The site on this target, a DUF4325 domain-containing protein from Alphaproteobacteria, poses a mixed chemical problem. A tryptophan and a proline offer a small nonpolar patch, but around them lie aspartates, glutamates and arginines, whose charges are costly to take out of water. A binder has to cope with both kinds of surface.

The target sequence is: MTEAIRISIAEDFSAYPIGRDETDSVESNGKKFRVEFLAPALEQAKADGTQVIVSFEGVESFGSSFLEEAFGGLVRKEGWKSSDLKKFMKIDYDWPGYARFERRLWKHVESAKPDN

The starting binder is an antibody Fv: VH: DVQLQESGPSLVKPSQTLSLTCSVTGDSVSSGSWSWIRKFPGNRLEYMGYVTSTGITFYNPSLKSRISITRDTSKNQYYLDLNSVTTEDTATYYCANRSLDYWGQGTLVTVSA VL: DIVLTQSPATLSVTPGNSVSLSCRASQSVDDLLHWYQQKSHESPRLLIKYASERESGIPSRFRGRGRGTRFRLSINSVETEDFGMYFCQQDETPIATFGGGTKLEIK

Predicted complex (target, then binder):
Amino acid sequence: MTEAIRISIAEDFSAYPIGRDETDSVESNGKKFRVEFLAPALEQAKADGTQVIVSFEGVESFGSSFLEEAFGGLVRKEGWKSSDLKKFMKIDYDWPGYARFERRLWKHVESAKPDN
Amino acid sequence: DVQLQESGPSLVKPSQTLSLTCSVTGDSVSSGSWSWIRKFPGNRLEYMGYVTSTGITFYNPSLKSRISITRDTSKNQYYLDLNSVTTEDTATYYCANRSLDYWGQGTLVTVSA
Amino acid sequence: DIVLTQSPATLSVTPGNSVSLSCRASQSVDDLLHWYQQKSHESPRLLIKYASERESGIPSRFRGRGRGTRFRLSINSVETEDFGMYFCQQDETPIATFGGGTKLEIK
Repeated sequence: MTEAIRISIAEDFSAYPIGRDETDSVESNGKKFRVEFLAPALEQAKADGTQVIVSFEGVESFGSSFLEEAFGGLVRKEGWKSSDLKKFMKIDYDWPGYARFERRLWKHVESAKPDN
Repeated sequence: DVQLQESGPSLVKPSQTLSLTCSVTGDSVSSGSWSWIRKFPGNRLEYMGYVTSTGITFYNPSLKSRISITRDTSKNQYYLDLNSVTTEDTATYYCANRSLDYWGQGTLVTVSA
Repeated sequence: DIVLTQSPATLSVTPGNSVSLSCRASQSVDDLLHWYQQKSHESPRLLIKYASERESGIPSRFRGRGRGTRFRLSINSVETEDFGMYFCQQDETPIATFGGGTKLEIK
């Protein structure tokens, strides 16, 4: 039985994700999170026929560039379609206030286009 | 479905610690976030705080020096400790999940000499 | 420090008539505003989440609207089972706050 792949941004990466790449933040930037955590997990989930569940719980703040680079970058840099991301990726949280960041995440994903 | 039930003393003396237990069924305490809320005489609701699935706590600043929320995942329970109570802490205490769509039945705690 | 002000404090209505309850926030809460009903000797019951999304099992006569600082809960054709207290609650901050409530009572 193939279980979903879970990623906790706060526990596995940073409670203060910020910036686009290492020039903004060495350890907490969106490119690092996408390349090291999201993209590999999504590739594995697609191969296994399961999902990646990304938990927002425990994150103290999100930088606006972080969400675009981490998640919009899946479309721009990693070859994902937004419709496939809705199938293979779920955002999870208990505090309803995170809904604003999930909406922002999906807006970035839906408006992103592949880089040449 | 998720069900929550409060238990603990109904009478506590001033200066003591109010300790309550919430027993959760239908979900795992370790996988959710869990709240305490109280309702004062006169129908005023106060959100006291919550504990996340990872054990991080958030407390109402009005209570932060007196409140502790902890959990025991092996018993599927979480707890409220409120130190140094006064008669102003007399209220009906509710446990609930963080989304506040599942509530316990509430337990009245009276603080009286 | 987000204060929710509900008005009126008490609303008397004859069953079959429609009512509207107000909740005003001291600063923007976006659409992170929820509505609860509490009858005597019961726990609060979630009615509306995210300003306008009816919770499962809530009758369609309950409708919420608003964004930012001004929110309303409408009850079309009030039924006798609707009498009780109504509270708004915000989730802009990790520590929620509740409004002072509106008591809906029979006229």

All structures and binding effects here are computed predictions, not measurements. Binder residues are labelled HC (heavy chain) or LC (light chain), and unlabelled residues belong to the target. Numbering runs sequentially along each chain. Every step modifies the current lead, the best design so far, and is judged against it.

## Step 1: LC T93L

Let's talk about LC T93L, which replaces a CDR-L3 threonine that has a backbone hydrogen bond with the target's W95. Predicted binding stays about the same, and the starting design remains the current lead. The leucine only grazes W95, and the backbone bonds to W95 from both this position and LC D91 disappear. That suggests neither bond is essential.

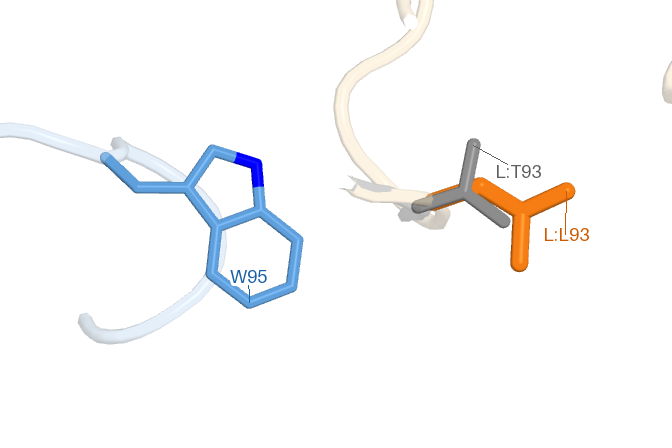
LC T93L beside target W95, with the old side chain in gray, the new one in orange and the target in blue. Dashes in these pictures mark polar contacts in a single prediction; the description keeps to bonds found in a majority of the models.

## Step 2: LC Y50D and LC P94I

LC Y50, in CDR-L2, rests against P96 and A99, while LC P94, in CDR-L3, sits on W95. If I had to sum up the prediction for swapping them to aspartate and isoleucine, it'd be "far worse." No reliable binding pose emerges. Putting a charge where a ring covered nonpolar residues is a plausible cause, but the two effects can't be separated.

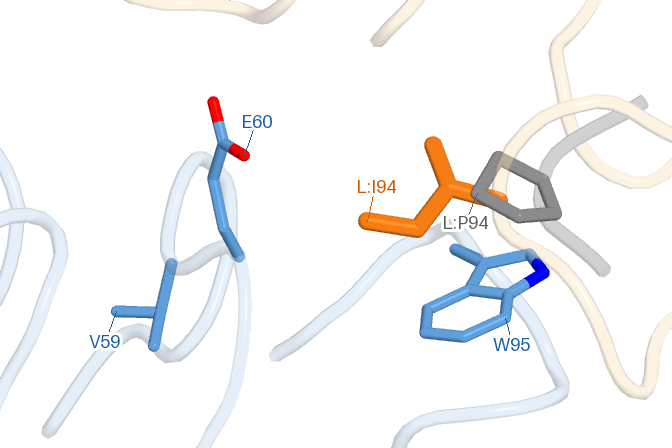
LC P94I with target V59, E60 and W95.

## Step 3: LC D31N and LC D91Y

LC D31, in CDR-L1, forms a salt bridge with R103. LC D91, in CDR-L3, touches P96 and has a backbone hydrogen bond with W95. LC D31N and LC D91Y, applied together, yield a much looser predicted binder whose placement is uncertain. One swap removes the charge facing R103 and the other adds a bulky ring near P96, so either could be responsible.

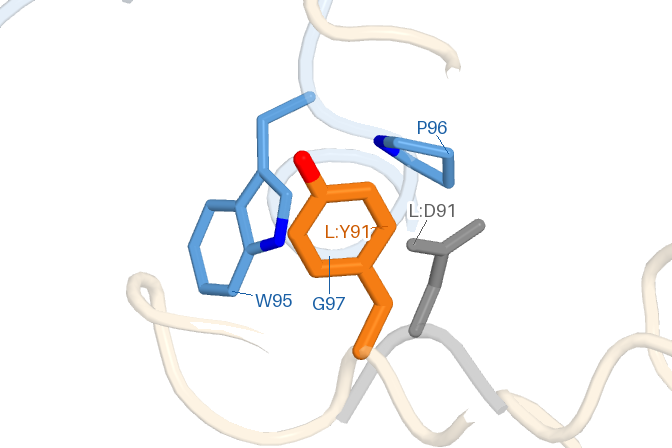
LC D91Y with target W95, P96 and G97.

## Step 4: LC Y50W

LC Y50W enlarges the aromatic side chain that lies against P96 and A99. My guess, going by the prediction, is that it weakens binding. Tryptophan touches the same two residues, so the contacts don't explain the loss. The tyrosine stays.

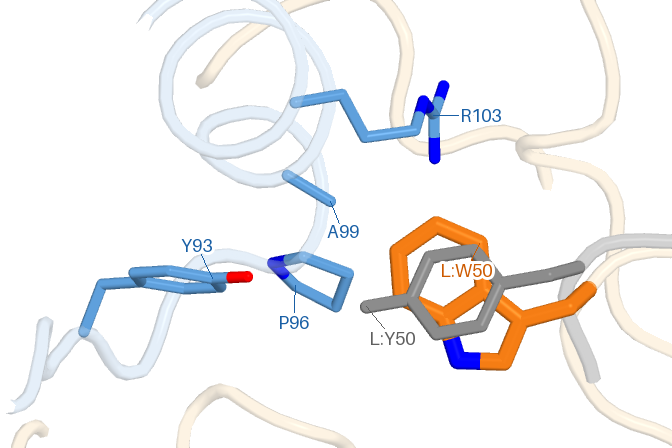
LC Y50W with target Y93, P96, A99 and R103.

## Step 5: LC P94F

Let's look at LC P94F, which trades the proline on W95 for phenylalanine. It is predicted to help binding, and this design becomes the current lead. The ring keeps the W95 contact and also reaches E60. Elsewhere, LC Y50 gains a hydrogen bond to the backbone of P96, while LC D91 loses its backbone bond with W95. The likely benefit is that a broad ring covers more surface around the tryptophan.

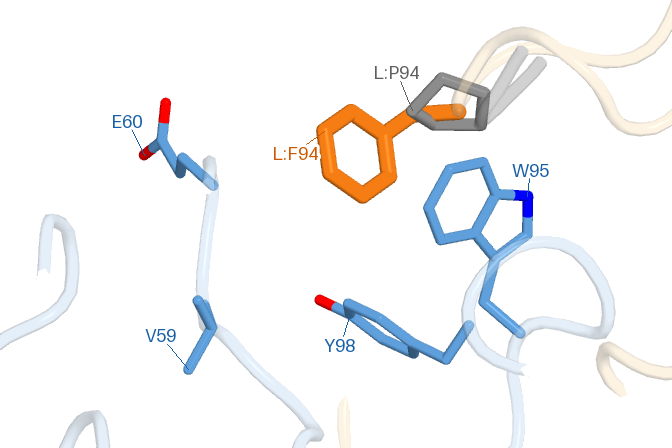
LC P94F with target V59, E60, W95 and Y98.

## Step 6: LC Y50W and LC F94L

This step puts tryptophan in place of LC Y50, which touches A99 and now bonds to P96, and leucine in place of LC F94, which touches E60 and W95. In a word, the predicted result is worse. Both new residues keep those neighbours, but the hydrogen bond to P96 goes, as does the LC T93 backbone bond with W95.

New contacts from HC F58 to G58 and E60, plus a hydrogen bond from LC D91 to W95, evidently don't compensate. Since LC Y50W was unfavorable alone, the leucine's share is unclear.

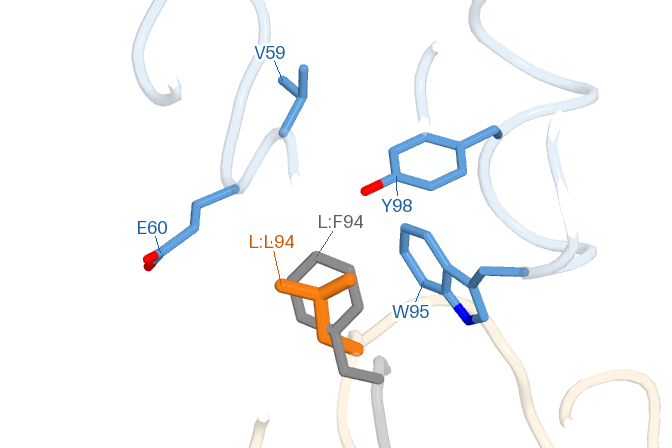
LC F94L with target V59, E60, W95 and Y98.

## Step 7: HC S99G and LC T93S

HC S99, in CDR-H3, lightly brushes D94 and P96, and LC T93 has its backbone bond with W95. Trimming them to glycine and serine yields a looser binder in the model. The glycine stays at the fringe of D94 and P96, the new serine loses the W95 bond, and LC D91 gains one. Losing the LC T93 bond was tolerated in step 1, so extra loop flexibility may be the better explanation, though neither swap is isolated.

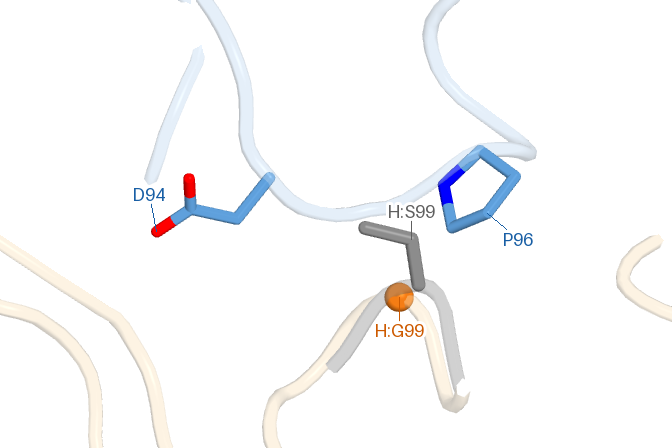
HC S99G with target D94 and P96.

## Step 8: HC R98L

HC R98, in CDR-H3, lies against D94 and W95. The computed expectation is that swapping it to leucine weakens binding greatly, leaving no trustworthy pose to inspect. Arginine offers a long, flexible stem for packing and a positive tip in an acidic neighbourhood. Leucine probably lacks both the reach and the charge that suit this spot.

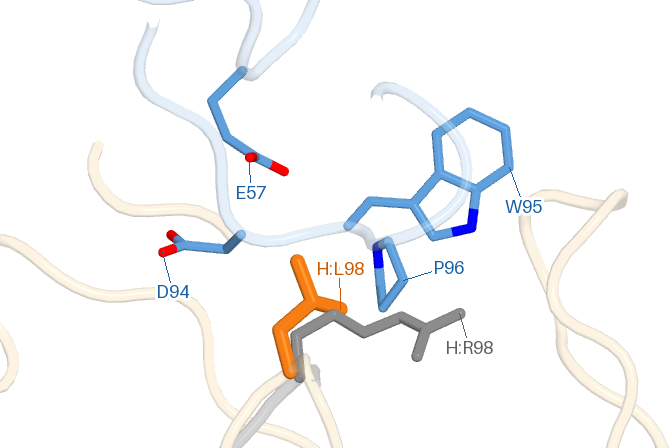
HC R98L, overlaid on the earlier design's pose, with target E57, D94, W95 and P96.

## Step 9: HC S31K

Let's turn to HC S31K, at a CDR-H1 serine that only skims D94. It makes little difference to predicted binding and isn't carried forward. The lysine hardly engages D94 either, although HC S99 gains a hydrogen bond to that residue's backbone and LC F94 picks up Y98. A positive charge seems to add little when it finds no partner.

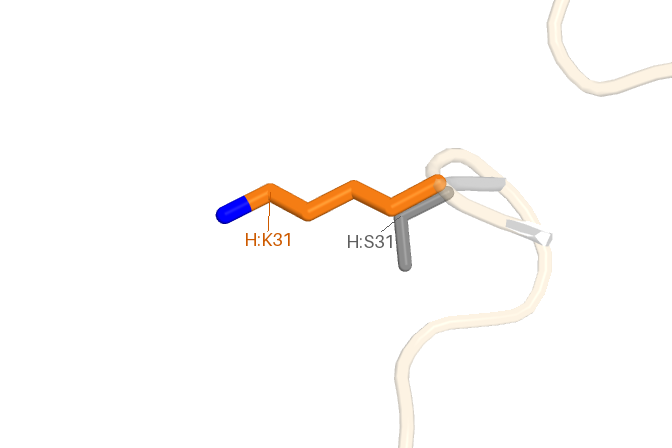
HC S31K, with no target residue close enough to be drawn.

## Step 10: HC R98F

HC R98F puts an aromatic ring where the arginine meets D94 and W95. Summed up briefly, the prediction is much worse. The model can't place this binder with any confidence. A ring might seem a natural partner for W95, but this result and step 8 suggest that nonpolar bulk can't stand in for arginine.

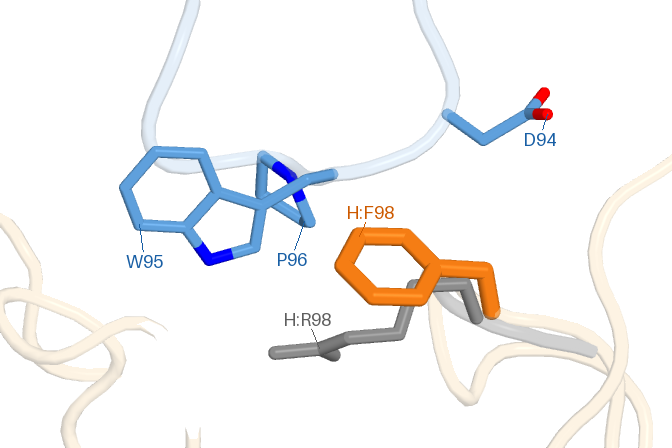
HC R98F, overlaid on the earlier design's pose, with target D94, W95 and P96.

## Step 11: LC D31N and LC Y50H

LC D31N neutralizes the partner of R103, and LC Y50H shrinks the ring that covers P96 and A99 and bonds to the P96 backbone. Applied to the current lead, the pair yields a far looser predicted binder, with no dependable pose. Both designs containing LC D31N fare badly, which hints that the salt bridge matters, but each carries a second swap that could account for the loss.

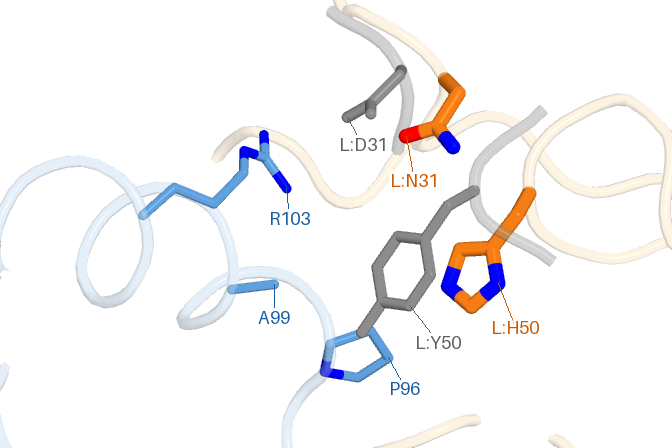
LC Y50H and LC D31N with target P96, A99 and R103.

## Step 12: LC D91F

In the current lead, LC D91 nestles against P96. My reading of the prediction is that phenylalanine here weakens binding sharply. The ring touches W95 and P96, but the binder shifts and HC S33 loses its hold on D94, including both hydrogen bonds.

New hydrogen bonds form from HC Y50 to E60, HC R98 to Y98 and HC S99 to the D94 backbone, without rescuing the design. The ring is probably too large to fit without displacing the heavy chain.

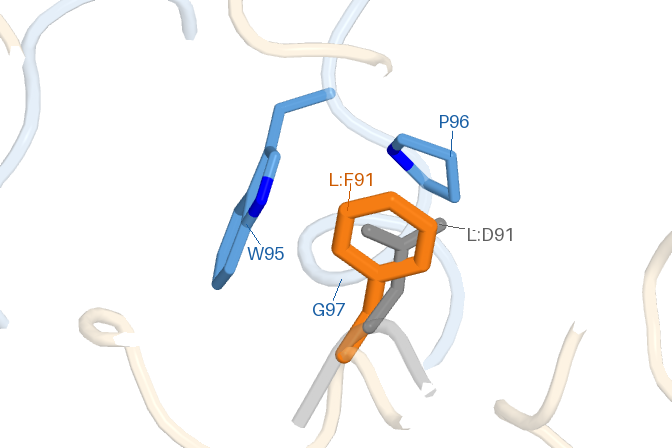
LC D91F with target W95, P96 and G97.

## Step 13: HC S99D and LC Y50S

Let's consider HC S99D, at the serine skirting D94 and P96, together with LC Y50S, at the tyrosine on P96 and A99. The pair is predicted to hurt binding badly, and no convincing pose remains. The aspartate may repel D94, and the small serine may leave P96 and A99 uncovered. This step can't tell which matters more.

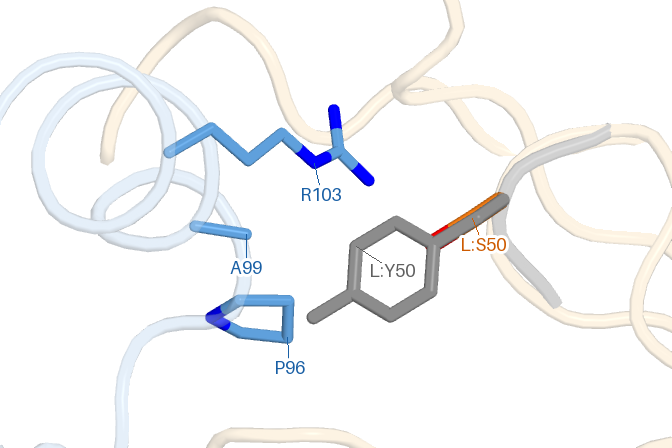
LC Y50S, overlaid on the earlier design's pose, with target P96, A99 and R103.

## Step 14: HC R98I and LC D91L

These swaps make two charged residues nonpolar: HC R98, against D94 and W95, and LC D91, against P96. My one-word summary of the prediction would be "worse." Both replacements keep those contacts, the leucine adds a backbone hydrogen bond with R100, and LC F94 reaches Y98. However, LC L32 leaves G97 and LC T93 loses its backbone bond with W95.

A nonpolar residue can thus occupy the arginine's place, at least in this pairing. The missing positive charge may still contribute to the loss.

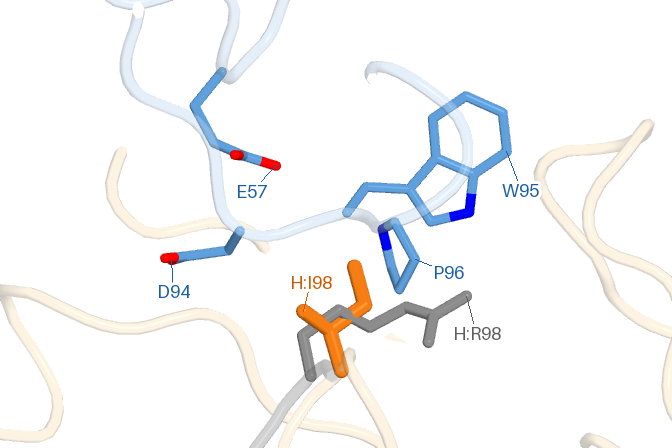
HC R98I with target E57, D94, W95 and P96.

## Step 15: HC T54I

HC T54, in CDR-H2, leans on E11 in a target helix. HC T54I, applied to this binder, yields a tighter predicted complex and joins LC P94F in the current lead. Isoleucine also leans on E11, so the contacts show no clear cause. It may simply cover the nonpolar stem of the glutamate more fully.

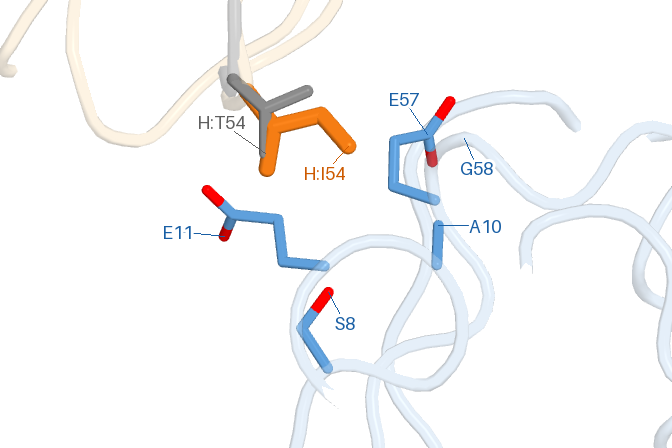
HC T54I with target S8, A10, E11, E57 and G58.

## Step 16: HC G32R and HC I56K

HC G32, in CDR-H1, makes only glancing contact with D94, as HC I56, in CDR-H2, does with G58. The model's guess is that swapping them to arginine and lysine strengthens binding, and both are kept.

HC R32 lies against D94 and forms salt bridges with D92 and D94. HC K56 forms a salt bridge with E60 and a hydrogen bond to the G58 backbone, while HC S33 gains a hydrogen bond to E57. Unlike the lysine in step 9, these positive groups reach acidic partners. That probably explains the gain, though the credit belongs to the pair.

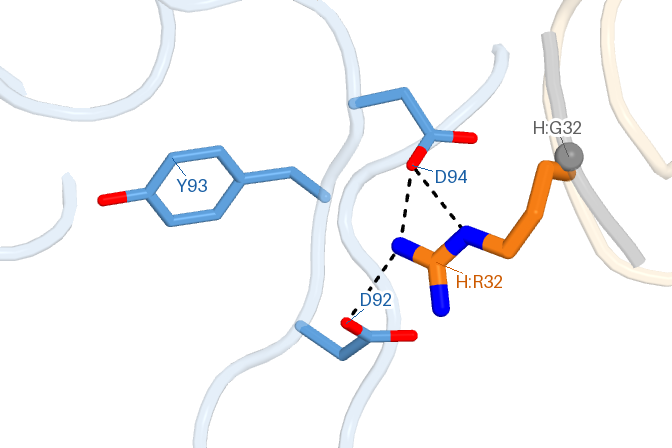
HC G32R with target D92, Y93 and D94.

## What this target wants

The best design carries LC P94F, HC T54I, HC G32R and HC I56K. It is predicted to bind far better than the start, and its interface is modelled with confidence.

Its sequence is: VH: DVQLQESGPSLVKPSQTLSLTCSVTGDSVSSRSWSWIRKFPGNRLEYMGYVTSIGKTFYNPSLKSRISITRDTSKNQYYLDLNSVTTEDTATYYCANRSLDYWGQGTLVTVSA VL: DIVLTQSPATLSVTPGNSVSLSCRASQSVDDLLHWYQQKSHESPRLLIKYASERESGIPSRFRGRGRGTRFRLSINSVETEDFGMYFCQQDETFIATFGGGTKLEIK

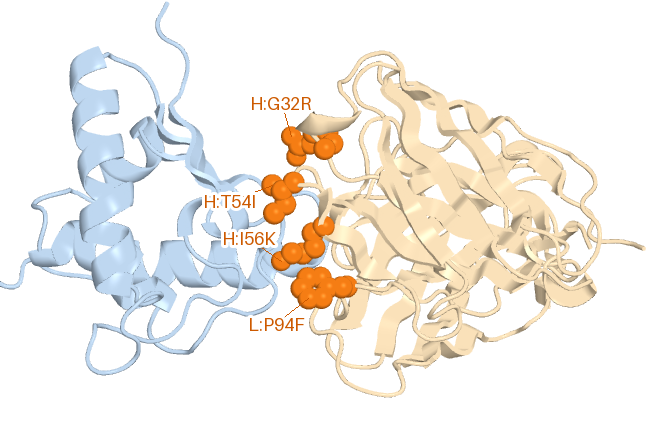
The whole final complex, with the target in pale blue, the binder in pale orange and the side chains that differ from the start as orange spheres.

The predictions favor well-fitted aromatic cover over the nonpolar patch: phenylalanine at LC 94 against W95, E60 and Y98, and tyrosine at LC 50 against P96 and A99. More bulk is not always welcome. Tryptophan at LC 50 and phenylalanine at LC 91 each reduce predicted binding, and no design that replaces LC Y50 or the compact LC D91 keeps pace.

On the acidic loops, they favor long, positive side chains that reach the target: arginine at HC 98 by D94 and W95, and the combination of arginine at HC 32 by D92 and D94 with lysine at HC 56 by E60. HC S33 supplies hydrogen bonds in this region, and isoleucine is preferred to threonine at HC 54, against E11. On the basic helix, the best design retains LC D31 facing R103 and LC E92 facing R100, though neither salt bridge is tested alone.

The predictions argue against nonpolar replacements for HC R98 and, less certainly, against glycine or aspartate at HC 99. Overall, they favor rings that fit the central patch, surrounded by charges placed within reach of an opposite partner.